Substitutions in a minibinder against the valyl-tRNA synthetase modifier

Target, the valyl-tRNA synthetase modifier: MQKIALVLSLLLISGANASGDNMEESLKIAKSFCSTNAECIDILSLQLDGAYEDGVRASKSKSEWNVLINRKTKQLNNLCDKAPNTEICFDYRNRLLEQYMRGLTN

Starting binder: PPASEEEFAYLYREAFKQILEEAKRGNPRFLKLAAEAMLRVVLRHGGKDPDRREAAEEFIRIHRERRRREGGNKDPDALEADEIVDEIDRLLA

Predicted starting complex, target first:
């Protein structure tokens, strides 16, 4: 019984409630692209957090989610047109869409 | 995997450009995002990098001119952007 209570307590402490701050997730994602470049991390994390918050705001509309996701995808369509590495840029674009969808389904 | 320096620079530039372009359209959400982005730049460099100082000063000028033309839109995000711009200005003083 005591071990079960400890596990439940750890789950509650480490649960998704502590991750309600999307900026922490945005920073983690930004670091995976920027490594230790602090200015890159700062700016990308704001864009990623902005995508999440766009999703939260869109979740309050009456539009269908497939319409909203398609619109967001179109908005990001040209992001990678001049990227030096399209694979890395597509990965980042996908992370932006993921943050938007996380916000949409909050 | 981590991006190279050239890949960092591209992603950084595109993110900053997107934030600024949406702010130019007067979207209150993006006015706040642009102001937050510029504040983080100024806090990182403390106004000692001449190029970033110049960019911040230009951003302040553009933001305030746009806000004047908008007639003082009272959207909470736009008002917060005004406060952040004032803080940037104080940090550069």
């Amino acid at each position: 019984m005591q071990k079960i209570a400890l596990v439940l307590s750890l789950l509650l402490i480490s649960g998704a409630n502590a991750s309600g701050d999307n900026m922490e997730e945005s920073l983690k994602i930004a670091k995976s692209f920027c490594s230790t470049n602090a200015e890159c991390i700062d700016i990308l994390s704001l864009q990623l957090d902005g995508a999440y918050e766009d999703g939260v705001r869109a979740s309050k509309s009456k539009s269908e989610w497939n319409v909203l996701i398609n619109r967001k995808t179109k908005q990001l369509n040209n992001l990678c047109d001049k990227a030096p590495n399209t694979e890395i840029c597509f990965d980042y674009r996908n992370r932006l869409l993921e943050q938007y969808m996380r916000g949409l389904t909050n | 995997p981590p991006a190279s320096e050239e890949e960092f620079a591209y992603l950084y530039r595109e993110a900053f450009k997107q934030i600024l372009e949406e702010a130019k359209r007067g979207n209150p959400r993006f006015l706040k995002l642009a102001a937050e982005a510029m504040l983080r730049v100024v806090l990182r460099h403390g106004g000692k990098d001449p190029d970033r100082r110049e960019a911040a000063e230009e951003f302040i000028r553009i933001h305030r001119e746009r806000r004047r033309r908008e007639g003082g839109n009272k959207d909470p995000d736009a008002l917060e952007a005004d406060e952040i711009v004032d803080e940037i200005d104080r940090l550069l003083a």

All structures and outcomes here come from comparing computed models of the complex, not from measurement.

Step 1. Q: The N27S variant and the starting binder are predicted to bind about equally. True or false? A: False; the variant is predicted to bind far better. In the loop between binder helices 1 and 2, N27 has no lasting target contact, whereas S27 hydrogen-bonds to target E53 through both backbone and side chain. The short hydroxyl probably helps anchor the loop on that carboxylate. Elsewhere, binder I19 gains packing against target I43 and L46, while binder R29 loses its salt bridge to target D54. This variant becomes the parent sequence.

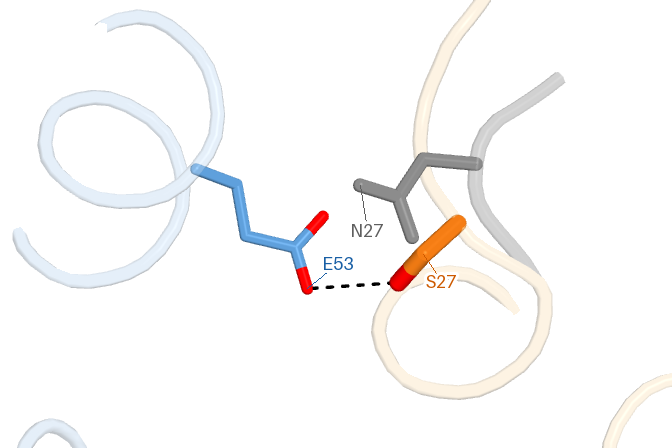
N27S beside target E53, with the old side chain gray, the new one orange and the target blue. These views use one predicted model apiece and draw its polar contacts as dashes; the discussion ignores those that don't recur across predictions.

Step 2. Q: Would P1D+F30S make predicted binding worse or better? A: Far worse, so the parent sequence stays. Binder loop position 1 only grazes target S32 either way. On helix 2, F30 rests against target L46 and G50, while S30 merely brushes target D49 and E53. Binder S27 also loses its backbone hydrogen bond to target E53. Losing the aromatic ring is the likelier cause, though neither substitution is tested alone.

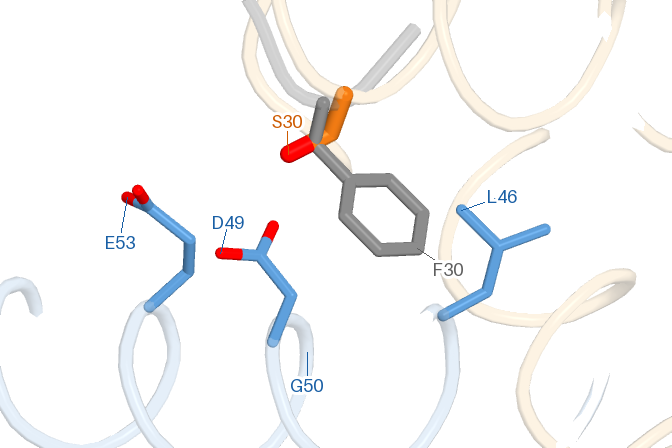
F30S with target L46, D49, G50 and E53.

Step 3. Q: Does E7T leave modelled binding better or worse than that of the parent sequence? A: Neither, and E7 stays. On binder helix 1, threonine keeps the packing against target I88 but gives up the hydrogen bond and packing with target N85, which suggests those contacts are dispensable.

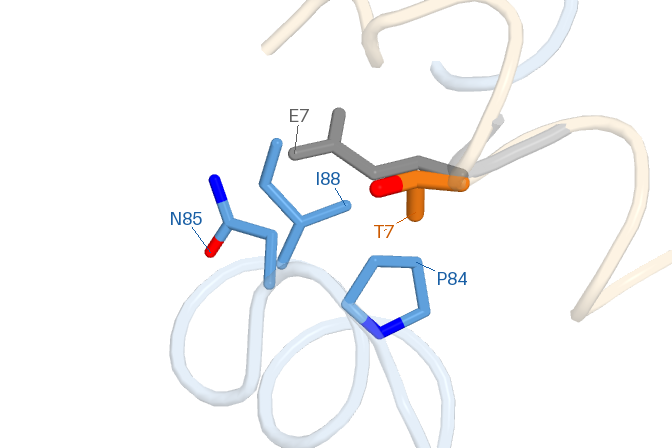
E7T with target P84, N85 and I88.

Step 4. Q: Does Y10F+R25K weaken or strengthen the predicted grip? A: Neither, and the pair is set aside. Both sit on binder helix 1. Lacking the hydroxyl, F10 loses the hydrogen bond to the backbone of target L79, along with packing there, but still lies against target K82, A83 and P84. K25 reproduces the contacts of R25, including the backbone hydrogen bond to target R57.

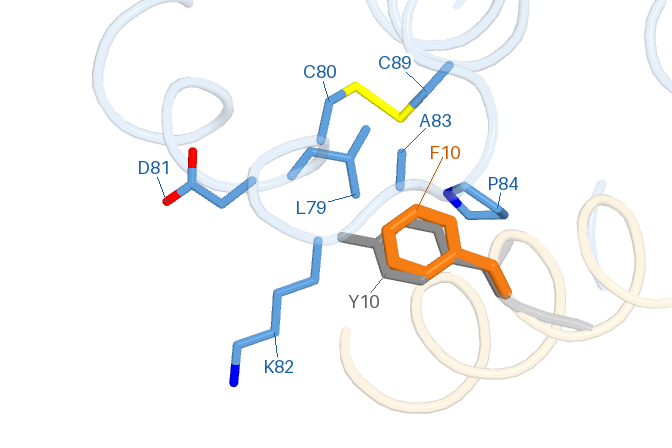
Y10F with target L79 through P84 and C89.

Step 5. Q: The Q18M variant and the parent sequence are expected to bind about equally. True or false? A: True, so Q18 remains. On binder helix 1, methionine keeps the contact with target Q47 and also reaches target L76, but the added nonpolar contact brings no evident benefit.

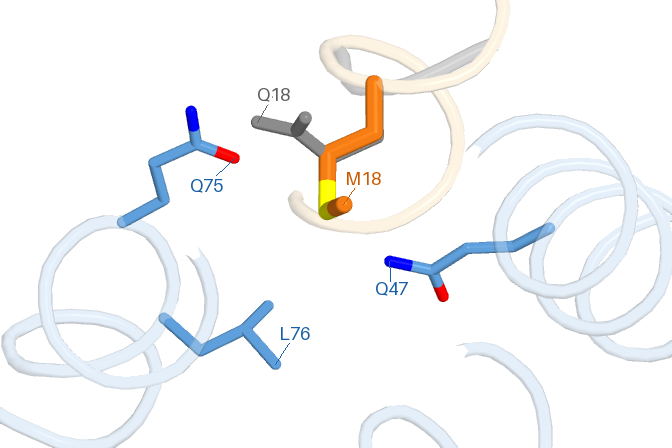
Q18M with target Q47, Q75 and L76.

Step 6. Q: Would K32R make computed binding worse or better? A: Neither, and K32 is retained. This swap on binder helix 2 preserves the positive charge, and neither side chain holds a stable contact with the target.

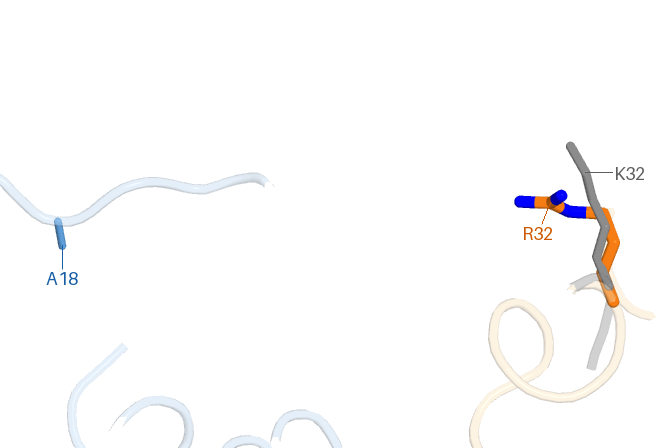
K32R with target A18.

Step 7. Q: Is G26A predicted to bind better or worse than the parent sequence? A: About equally, so G26 stays. Glycine and alanine in this binder loop both only skim target E53 and R57. Binder F30 gains contact with target E53, to no apparent effect.

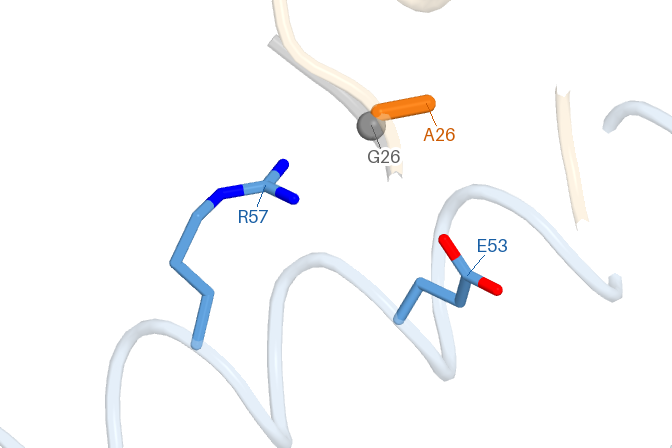
G26A with target E53 and R57.

Step 8. Q: Does P1Q loosen or tighten the modelled hold on the target? A: The hold is essentially unchanged, and P1 is kept. At the binder's N-terminus, proline grazes target S32, and glutamine grazes target S32 and F33. Such glancing contacts probably contribute little.

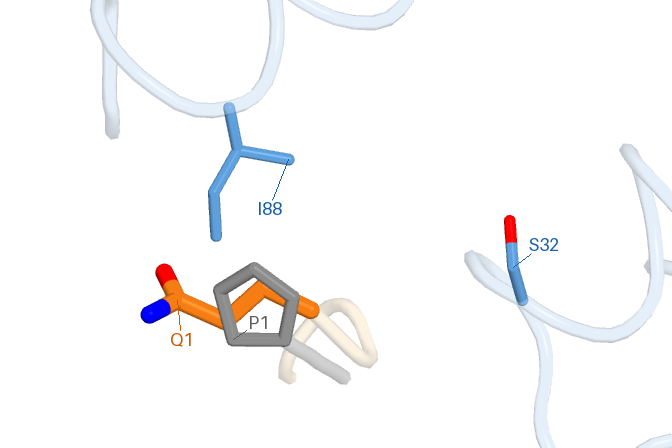
P1Q with target S32 and I88.

Step 9. Q: E22S leaves predicted binding about where it is. True or false? A: True, and the parent sequence stands. On binder helix 1, E22 touches target G50 and forms a salt bridge with target R57, but also lies near the target's acidic E53 and D54. Serine makes no lasting contact, so lost attraction and relieved repulsion may cancel.

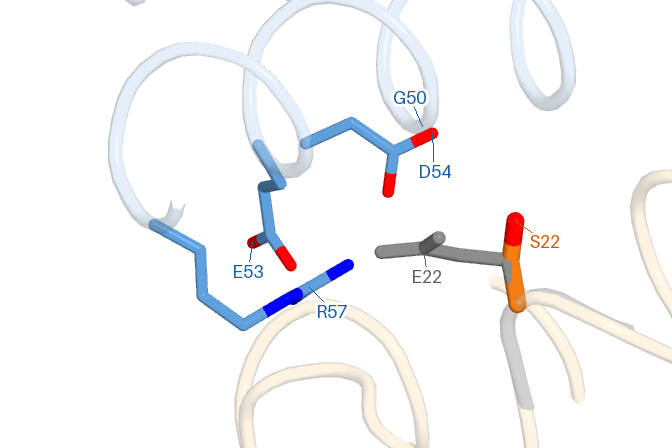
E22S with target G50, E53, D54 and R57.

Step 10. Q: Would E6L be expected to worsen or improve binding? A: Neither, so E6 stays. Both side chains lean from binder helix 1 onto target P84, a contact that seems not to need a charge.

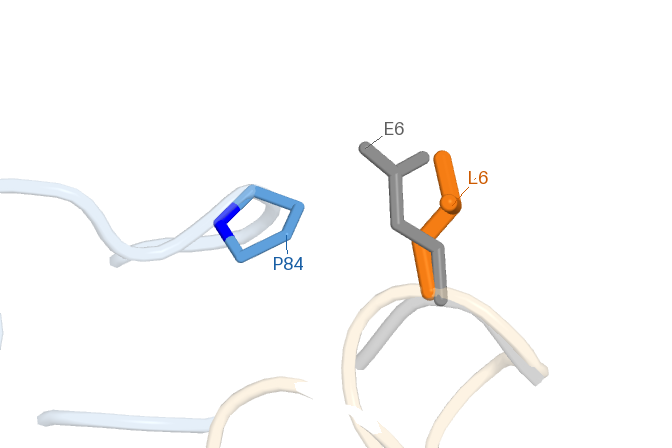
E6L with target P84.

Step 11. Q: Does E7S+V41I leave computed binding better or worse? A: About equal, and neither is kept. On binder helix 1, S7 loses the hydrogen bond to target N85 and only brushes target I88. On helix 2, I41 keeps valine's contact with target E39 and adds target I43. The two changes may offset each other, or each may matter little.

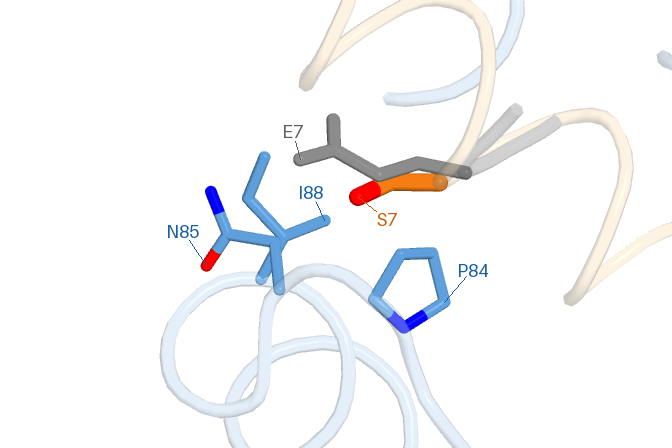
E7S with target P84, N85 and I88.

Step 12. Q: Does A3L+A37V weaken or strengthen the predicted grip? A: It strengthens it. In the binder's N-terminal loop, L3 keeps the backbone-to-backbone hydrogen bond with target F33 and adds packing against target F33 and I88. On helix 2, A37 hardly reaches target L46, whereas V37 sits against target D42 and L46. Larger nonpolar side chains plausibly fill space that alanine leaves open, though other contacts shift too and neither substitution can be credited alone. Both enter the parent sequence.

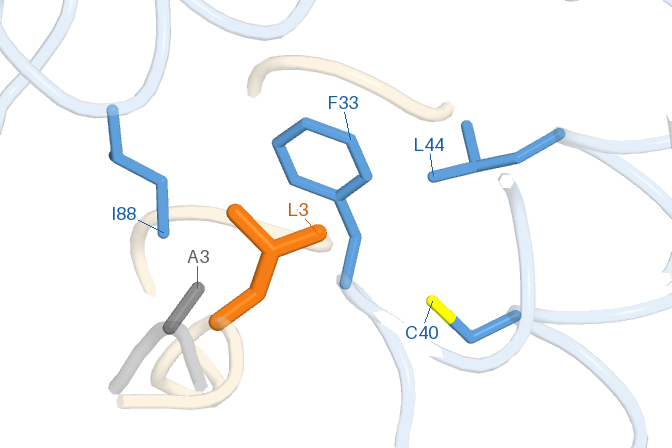
A3L with target F33, C40, L44 and I88.

Step 13. Q: The R40K variant matches the new parent sequence in predicted binding. True or false? A: True, roughly, and R40 remains. From binder helix 2, either residue forms a salt bridge with target D42, so either positive group appears to serve.

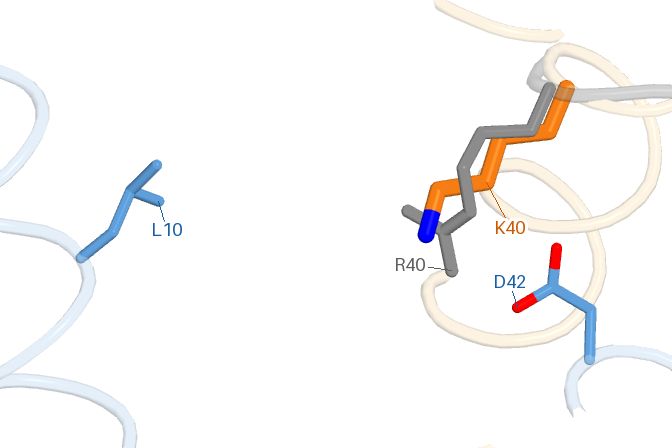
R40K with target L10 and D42.

Step 14. Q: Would E22L make modelled binding worse or better? A: Neither, so E22 stays. Leucine preserves this helix 1 contact with target G50 while removing both the salt bridge to target R57 and the like charge near target E53 and D54. As with serine, the electrostatic changes may balance.

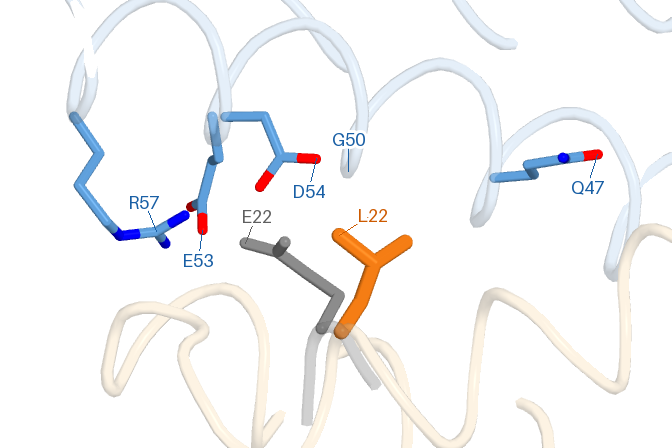
E22L with target Q47, G50, E53, D54 and R57.

Step 15. Q: Is E6Q expected to bind better or worse than the parent sequence? A: About the same, and it is not carried forward. On binder helix 1, glutamine meets target P84 as glutamate and leucine do, again suggesting a tolerant position.

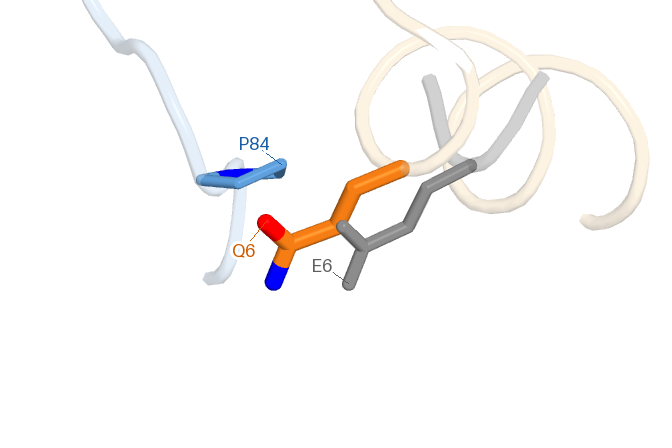
E6Q with target P84.

Step 16. Q: Does Y12R weaken or strengthen the computed grip? A: It strengthens it, and R12 joins the parent sequence. On binder helix 1, tyrosine lies against target E39 and I43, while arginine keeps only I43. Binder V37 and V41 gain packing against target I43, and binder Q18 regains contact with target Q47. Arginine may let its neighbours settle closer, and its charge may suit this acidic stretch of the target, but it shows no salt bridge, so its own contacts do not explain the gain.

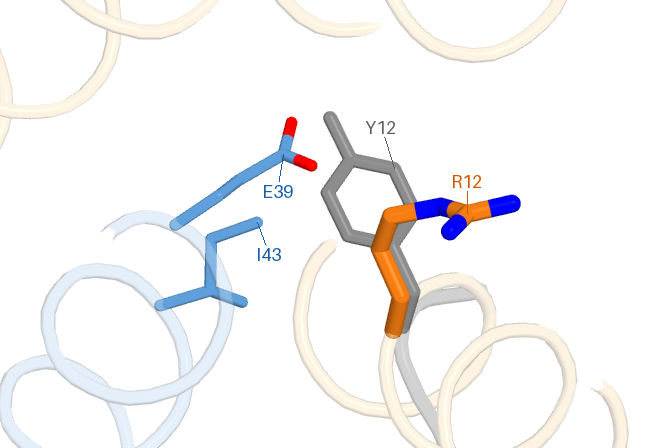
Y12R with target E39 and I43.

The best design, predicted to bind far better than the start, carries A3L+Y12R+N27S+A37V: PPLSEEEFAYLRREAFKQILEEAKRGSPRFLKLAAEVMLRVVLRHGGKDPDRREAAEEFIRIHRERRRREGGNKDPDALEADEIVDEIDRLLA

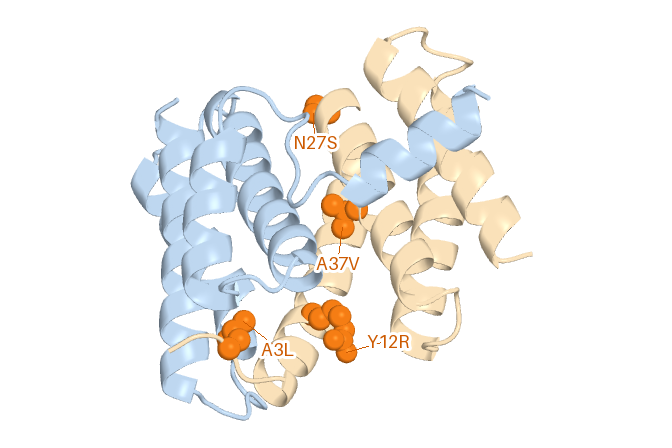
The whole final complex, with the target pale blue, the binder pale orange and the side chains from A3L+Y12R+N27S+A37V as orange spheres.

The predictions favor a binder that covers the target helix around I43, L46 and G50 with nonpolar side chains, here binder F16, I19, F30, V37 and V41, and offers polar partners to the acidic residues alongside. The clearest single preference is serine at binder position 27, hydrogen-bonded to target E53, followed by arginine over tyrosine at 12. Leucine at 3, against target F33 and I88, and valine at 37 are favored as a pair. Arginine or lysine at 40 pairs with target D42, while binder R29, R44 and R52 form further salt bridges whose worth is untested. Either tyrosine or phenylalanine at 10 can cover target K82 to P84.

Binder positions 6, 7, 18, 22, 26 and 32 tolerate the substitutions tried without predicted gain, so an extra contact is not by itself an improvement. The predictions argue against returning to asparagine at 27 or to alanine at both 3 and 37. They also caution against a small polar residue in place of F30, although that evidence comes only together with P1D.